Designing a minibinder against a family 2 glycosyl transferase

A phenylalanine on a helix marks our site on the target, a family 2 glycosyl transferase from Sphingobacteriaceae. Facing it is a helical minibinder of 80 residues. Every structure and outcome here is computed, with binding judged from predicted complexes rather than measured.

The target sequence: MNKQNPLISCICITRERPLFLQRTIACFMRQEYQNRELVISYPDNDLPTKNLLDHMEKIFANKFLRIERPVFETLGMARNKAIELAKGEFICIWDDDDFHNSHRLSHQYNVIKDGPFKASILANVLIYDAEGKETYYSCQRGWEGSLLCEKEILLKKKYLDSNKNEWNALLFFLSSGNVLYYITEMPHLYVYVYHSDNTMASSLFEHFLLQSIPIEENDNKSIQKSISLDQYLKTDL

The starting binder: MTLEEIADSLDSDEEKKAFKEEVRQAIKKWDKYKKNGDEDGQQKFFNSFKFMFGLLDLDELVEDMKEFVKEEEEEEEEEE

The predicted pose of the binder on its target:
């Protein structure tokens, strides 16, 4: 066991979104933090995902743990099962439709590695509105898709069996235990990409945007380039 | 988000009851900090929740927790 740089398992729950999955895999492969694995859970009838992963395993064996799940399994249960099978001492949520900066793992682990905290979460993220083509510096909240947490805690206090709000009770538990470190003013570590198929309701998203600040146009253009799916089409299978 | 919204997101009565107990334990931790005059502990307690609930007022947070638990206790007594 590497006690200085423990294994971190990134948990990616995906369904029939191979272009998004390609981007999130690329984000994982670019991480500065070396001792990492990617756990990918997908429905057992999801052939596009299966075919993509079959191809990529020829290139990146031993860094992917694959889980074929029942079609009707909820997001929360899919995460719980992936966490049980993960080999890392730490778990990091790795949503398939977002953009993860190459320093995300190293920074989120470094803020907790020698102190009393067992988990870290981002209080600020960048929010990209794909329809409006505008990027925002988010309001301050616990952006739950950015959770990095000790595996043992998540084995005891699990995600709810739900497709929505599965994290709410877990976040309360972590907060009441004083083990959760909130990282402020580092929004570039995580770009939340809002699109029509997100779990978050459009009215809630608009509520967050009213409390968020548009970033400068040059920075917005840089974000648009970084997240563009066009650059991942060349690896399409 | 509110404590009621979290409770409403839970699927079963068992989960709702477990969440209410977690809130009771948080209140006990607060009462201990207050009784001992532990101002650092009080501030740590508030900081743990402020980004979750978006609260700027510690008294509001603690009051919300106590009211949430009190309503459940009244409902349980009436059912018996």
């Amino acid at each position: 066991m590497n006690k200085q740089n423990p294994l971190i398992s990134c948990i990616c729950i995906t369904r029939e979104r191979p272009l998004f999955l390609q981007r999130t895999i690329a984000c994982f492969m670019r991480q500065e933090y070396q001792n990492r694995e990617l756990v990918i859970s997908y429905p057992d009838n999801d052939l596009p995902t299966k075919n993509l992963l079959d191809h990529m395993e020829k290139i990146f064996a031993n860094k992917f743990l694959r889980i074929e799940r029942p079609v009707f399994e909820t997001l929360g249960m899919a995460r719980n099962k992936a966490i049980e099978l993960a080999k890392g001492e730490f778990i990091c949520i790795w949503d398939d439709d977002d953009f993860h900066n190459s320093h995300r793992l190293s920074h989120q682990y470094n803020v907790i590695k020698d102190g009393p905290f067992k988990a870290s979460i981002l209080a600020n993220v960048l929010i990209y509105d794909a329809e409006g083509k505008e990027t925002y510096y988010s309001c301050q909240r616990g952006w739950e898709g950015s959770l990095l947490c000790e595996k043992e805690i998540l084995l005891k206090k699990k995600y709810l069996d739900s497709n929505k709000n599965e994290w709410n009770a877990l976040l309360f538990f972590l907060s009441s235990g004083n083990v959760l470190y909130y990282i402020t003013e580092m929004p570039h570590l995580y770009v939340y990409v809002y699109h029509s198929d997100n779990t978050m309701a459009s009215s809630l998203f608009e509520h967050f945007l009213l409390q968020s600040i548009p970033i400068e146009e040059n920075d917005n253009k840089s974000i648009q380039k970084s997240i563009s799916l066009d650059q991942y089409l060349k690896t399409d299978l | 988000m509110t404590l009621e919204e979290i409770a409403d997101s839970l699927d079963s009565d068992e989960e709702k009851k477990a969440f209410k107990e977690e809130v009771r334990q948080a209140i006990k931790k607060w009462d201990k900090y207050k009784k001992n005059g532990d101002e650092d502990g009080q501030q740590k307690f508030f900081n743990s929740f402020k980004f979750m609930f978006g609260l700027l007022d510690l008294d509001e947070l603690v009051e919300d927790m106590k009211e949430f638990v009190k309503e459940e206790e009244e409902e349980e007594e009436e059912e018996e």

That phenylalanine is the target's F172. All the target residues we will meet are numbered above 100, so lower numbers belong to the binder. Each variant is built on and compared with the best design so far, the parent sequence, and only improvements are carried forward.

We begin with D11P, at a loop aspartate that grazes the target's D161. The variant ranks better and becomes the parent sequence. Proline makes no lasting contact, but I6 now reaches A169, so a stiffer loop may help position the first helix.

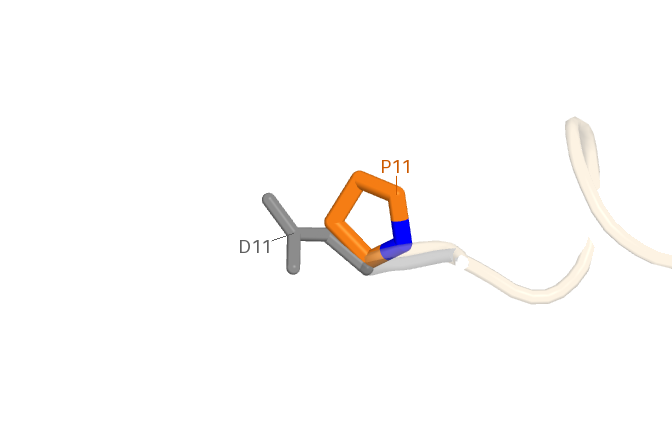
D11P, with the old binder laid onto the new pose, the old side chain gray and the new orange; target residues, blue elsewhere, are too distant to appear. Only one of the repeated predictions is pictured each time, with dashes for its possible hydrogen bonds; the discussion ignores those that don't recur across predictions.

In S9R+E22V, the serine being replaced brushes L160, while the glutamate forms a salt bridge with K157 and rests on F172. This is expected to be a far weaker binder, and no reliable pose emerges. Losing the charge pair is a plausible cause, though the arginine could also be responsible.

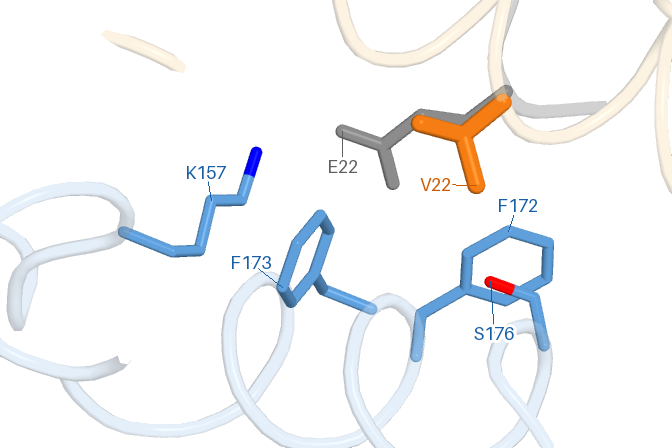
E22V laid onto the earlier pose, beside target K157, F172, F173 and S176.

Now take S9M+S48W+F49Q. S9 lies at the edge of L160, S48 hydrogen-bonds to S175 and N178, and F49 covers F172, S175 and S176. The variant ranks far worse and cannot be placed with confidence. Tryptophan may crowd a tight spot while glutamine removes an aromatic surface, but we cannot separate the effects.

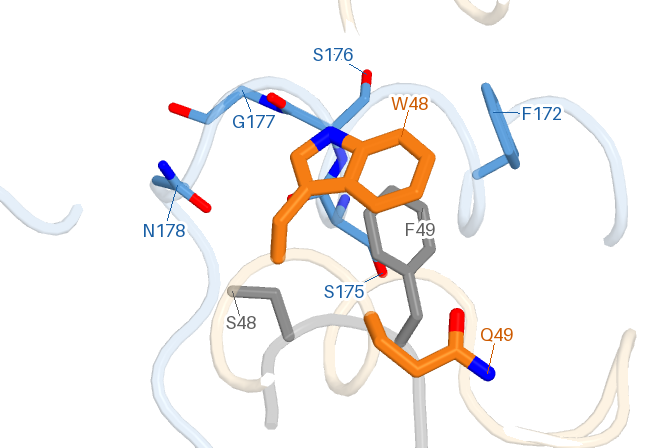
S48W and F49Q laid onto the earlier pose, near target F172, S175, S176 and N178.

M1L+K29R+F53A alters a methionine against W167 and N168, a lysine bonded to the S176 backbone, and a phenylalanine against F172. It is predicted to destabilize the complex greatly, leaving the pose uncertain. One suspect is alanine, which is too small to replace the ring.

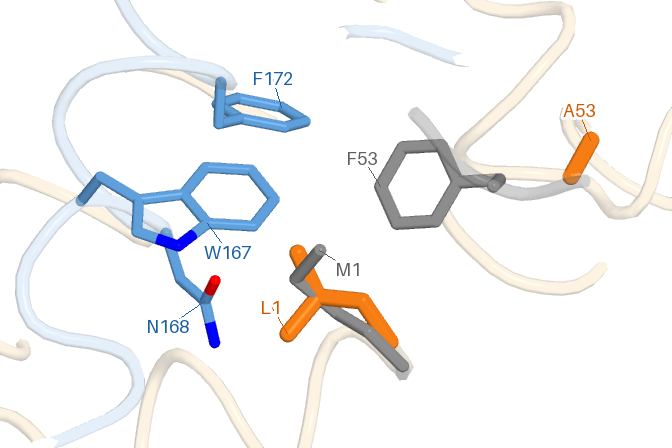
M1L and F53A laid onto the earlier pose, with target W167, N168 and F172.

M1N+F51M changes the same methionine along with F51, which nestles among A123, Q140, R141 and Y182. The pair is inferior by the score. M51 keeps those neighbors and adds a backbone hydrogen bond to G142, but N1 disengages, and S48 trades its bonds to S175 and N178 for one to Y182. Either substitution could carry the cost.

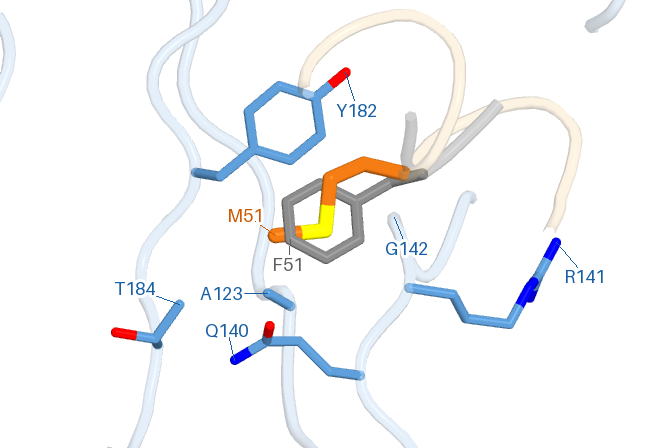
F51M among target A123, Q140, R141, G142, Y182 and T184.

K44R replaces a lysine on the third helix that has no consistent partner. The substitution is expected to help, and we keep it. Arginine lightly touches F117 and N178, while M1 leaves W167. Such faint new contacts explain little of the gain.

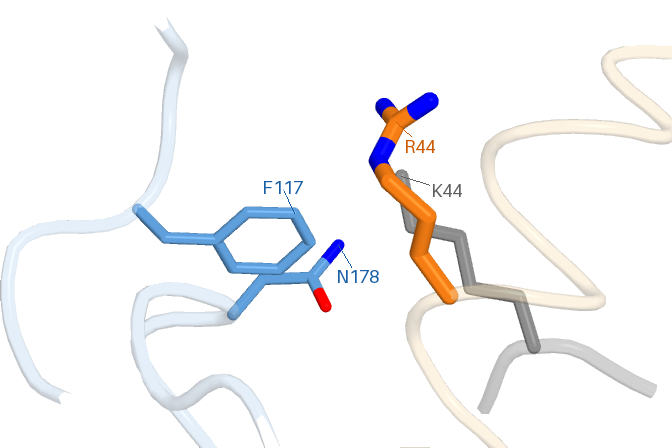
K44R beside target F117 and N178.

Consider E22D+G41N, at the glutamate paired with K157 and a glycine that skims N178. This is expected to be a stronger binder, and both substitutions stay. Aspartate preserves the salt bridge and the F172 contact, N41 hydrogen-bonds to N178, and F45 settles against S176 and N178. A better hold on that polar loop may be the benefit, though neither substitution is tested alone.

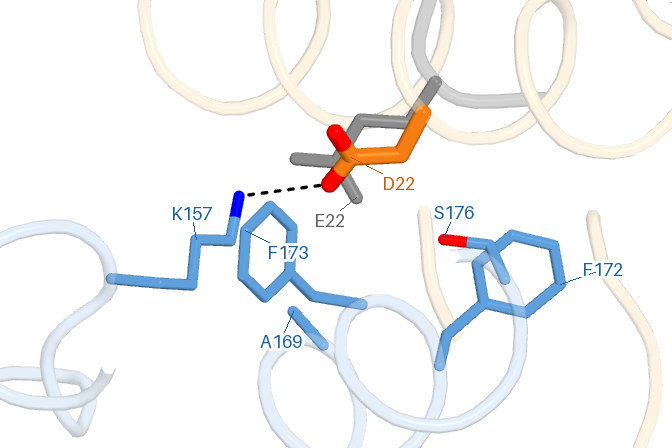
E22D with target K157, A169, F172, F173 and S176.

In I6V+L10A+P11N, the outgoing isoleucine sits on N168 and A169, the leucine sits on L160, and the proline has no regular contact. The variant ranks far better and is our new parent sequence. V6 retains N168 and A10 hardly reaches L160, but N11 and E15 now hydrogen-bond to the D161 backbone, and S9 to N168. R44 also packs against N178, while Y33 and S48 lose bonds to N178 and L180, respectively. Perhaps smaller side chains let the polar groups meet, but the credit belongs to the whole set.

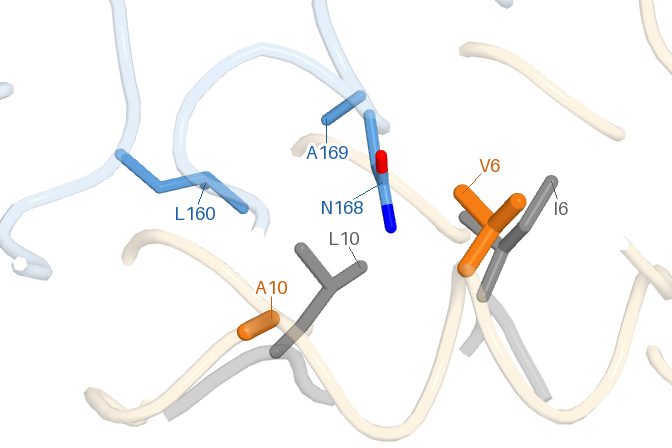
I6V and L10A with target L160, N168 and A169.

K29R+V62I involves the lysine bonded to the S176 backbone and a fourth-helix valine with no persistent target contact. The pair is predicted to stabilize the complex and is carried forward. R29 hydrogen-bonds to S176 and lies against G177, I62 remains unengaged, and R44 leaves P116. The contacts point toward arginine's broad tip, although isoleucine might help within the binder.

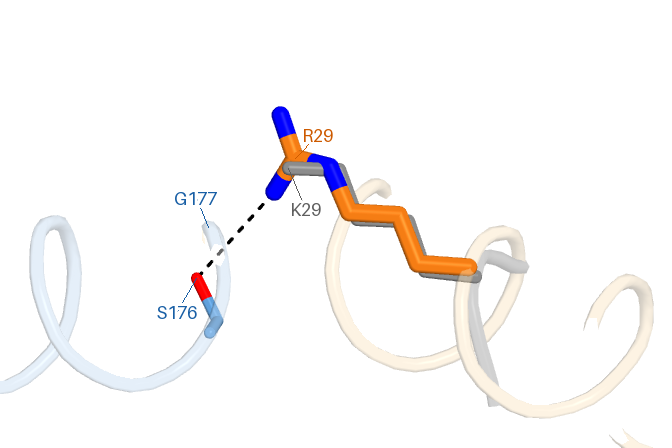
K29R next to target S176 and G177.

What about S9E, now that this serine touches and hydrogen-bonds to N168? It is far inferior by the score. Glutamate keeps the bond and adds N165, V6 gains A169, and R29 loses G177. The contacts do not explain so large a drop; extra length or charge may be unwelcome here.

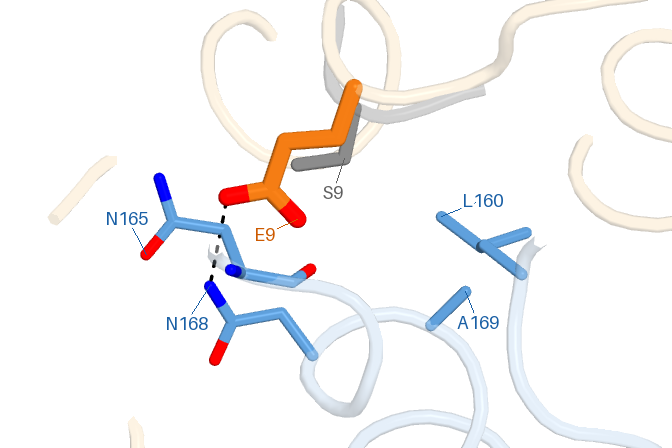
S9E among target L160, N165, N168 and A169.

R44K restores lysine where arginine now leans on F117 and N178. The variant ranks about the same, so the parent sequence keeps arginine. Lysine meets the same partners, suggesting that either long, basic side chain serves in this background.

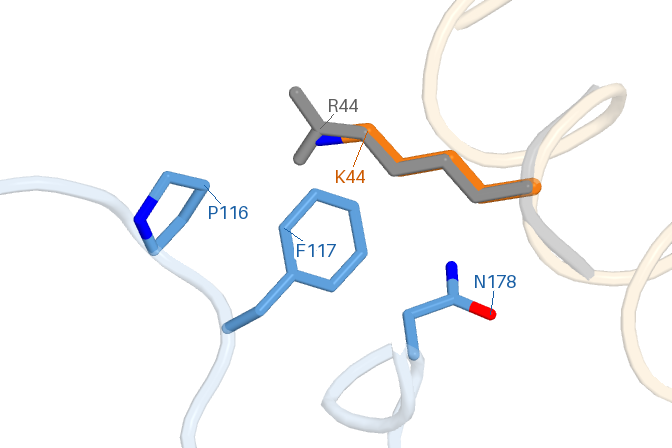
R44K with target P116, F117 and N178.

E5Y+M52V changes a glutamate just within reach of N168 and a methionine spanning L171 and F172. Together they are expected to hurt badly. Y5 hydrogen-bonds to N165 and backbone bonds appear elsewhere, but V52 reaches only L171, and S9, R44 and F51 lose some packing. Short, branched valine may leave a gap beside F172 that new bonds cannot offset.

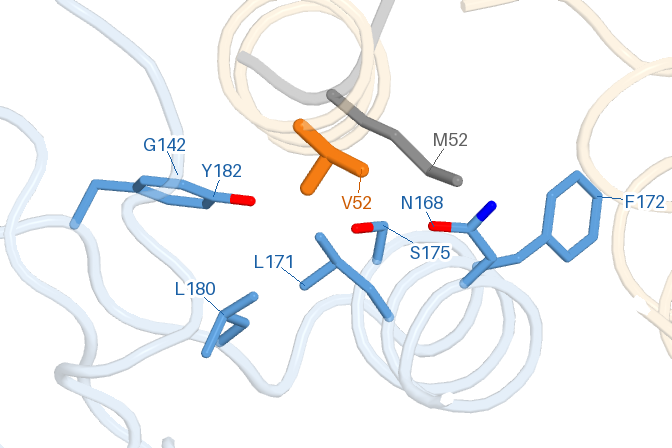
M52V near target L171, F172, S175, L180 and Y182.

In M1Q+N41Y, the methionine rests on N168, and the asparagine bonds to N178 through both backbone and side chain. The result ranks far worse. Q1 hydrogen-bonds to N168, but Y41 only grazes N178. Losing that polar attachment is a likely cost, though position 1 may contribute.

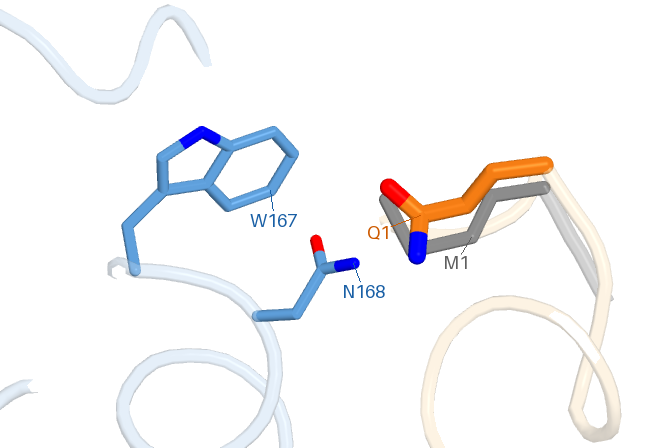
M1Q beside target W167 and N168.

F19M exchanges a second-helix ring that lies against F172. This alone is expected to make a much weaker binder. Methionine touches both A169 and F172, yet L3 loses F172 and R29 loses its bond to S176. A flexible chain probably cannot reproduce the fit between aromatic rings.

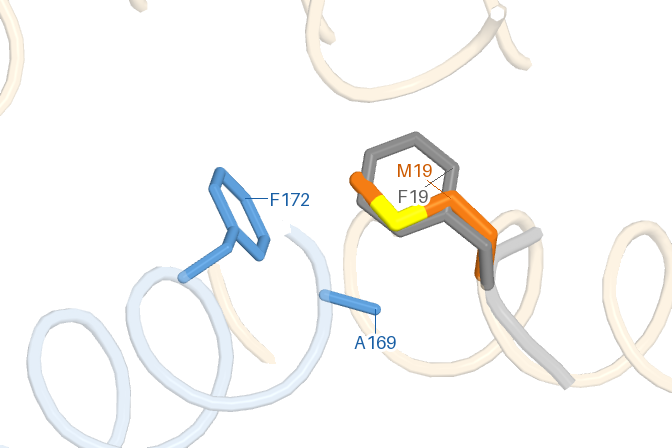
F19M with target A169 and F172.

A18L+F19L changes that ring along with an alanine that brushes K157. The variant is inferior by the score. Both leucines make only glancing contacts, L19 misses F172, and S9 loses its bond to N168. Hydrophobicity alone seems insufficient at position 19.

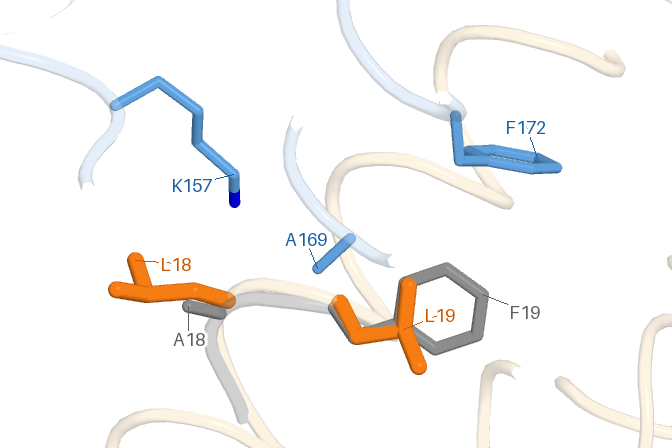
A18L and F19L with target K157, A169 and F172.

R44F puts a ring where arginine meets F117 and N178. It is predicted to destabilize the complex severely, and there is no dependable pose to inspect. Since lysine is tolerated, this position may need a flexible chain with a charged end.

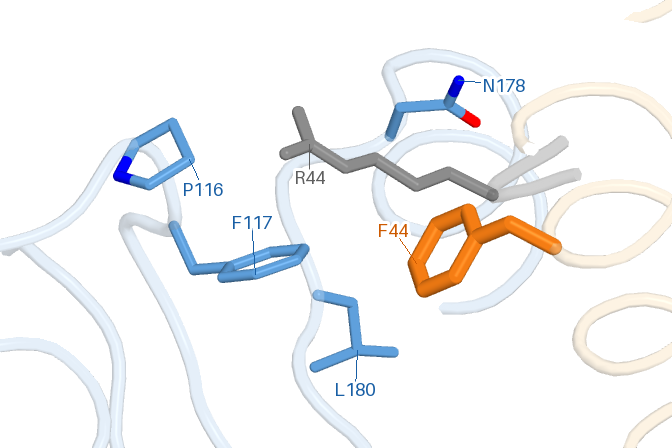
R44F in the vicinity of target P116, F117, N178 and L180.

With S9T+F45Q, we change the serine bonded to N168 and a phenylalanine that covers S176 while its backbone bonds to N178. The combination is expected to hurt. Both new residues keep those bonds and add contacts, T9 with L160 and N165, and Q45 with the S175 backbone. However, L3 leaves F172 and R44 leaves N178, so the cost may lie in shifts elsewhere.

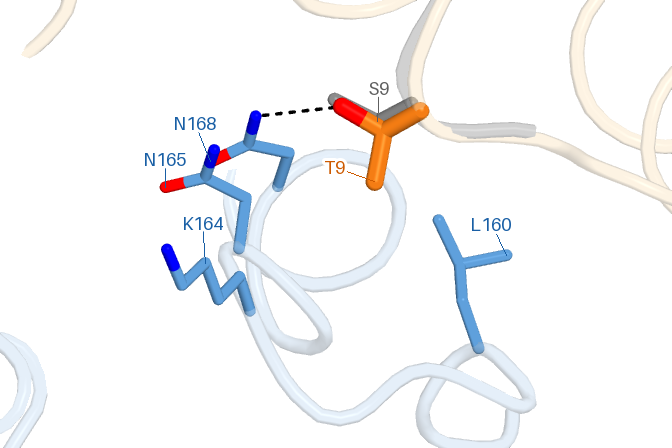
S9T among target L160, K164, N165 and N168.

In L3K+F19V, both original residues press against F172. The variant ranks far worse and yields no trustworthy pose. Adding a charge while shrinking its neighbor probably disrupts the hydrophobic cluster around the target's ring.

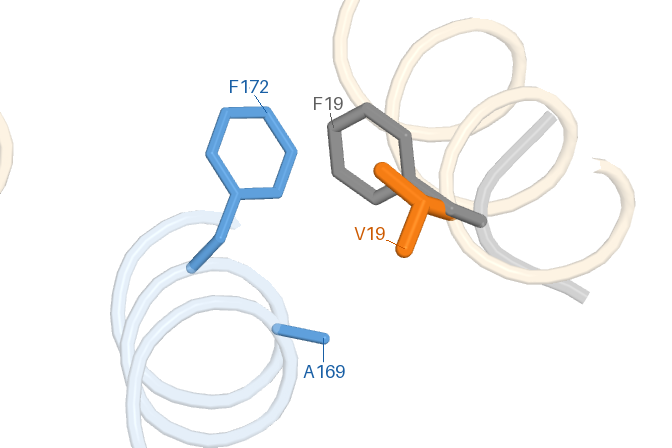
F19V with target A169 and F172.

The best design overall is therefore the one produced by K29R+V62I. It differs from the start by I6V+L10A+D11N+E22D+K29R+G41N+K44R+V62I, ranks far better, and has a confidently predicted interface.

Its sequence: MTLEEVADSANSDEEKKAFKEDVRQAIKRWDKYKKNGDEDNQQRFFNSFKFMFGLLDLDELIEDMKEFVKEEEEEEEEEE

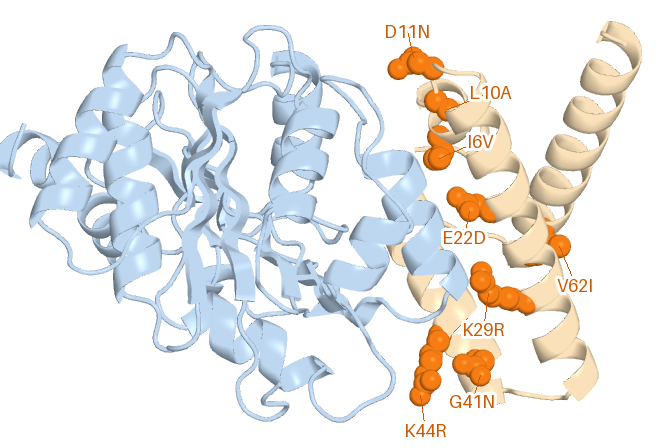
The final complex, with the target pale blue, the binder pale orange, and side chains that differ from the start as orange spheres.

So what does this target want? The predictions favor a largely hydrophobic enclosure for F172, built from binder L3, F19, V23, A26, F49, M52, F53 and M65. The evidence is clearest for an aromatic ring at 19; the others are changed only in combinations or not at all. Nearby, F51 fits among target A123, Q140, Y182 and T184.

Around that core, they favor compact polar residues: serine at 9 for N168, aspartate at 22 for K157, asparagine at 41 for N178, and serine at 48 beside S175. Smaller side chains at 6 and 10, together with N11, accompany a bond from E15 to the D161 backbone. Long, basic residues suit the rim, with arginine at 29 and arginine or lysine at 44. The predictions argue against glutamate at 9, phenylalanine at 44, and combinations that shrink the hydrophobic residues around F172 or make them polar, even when new contacts appear elsewhere.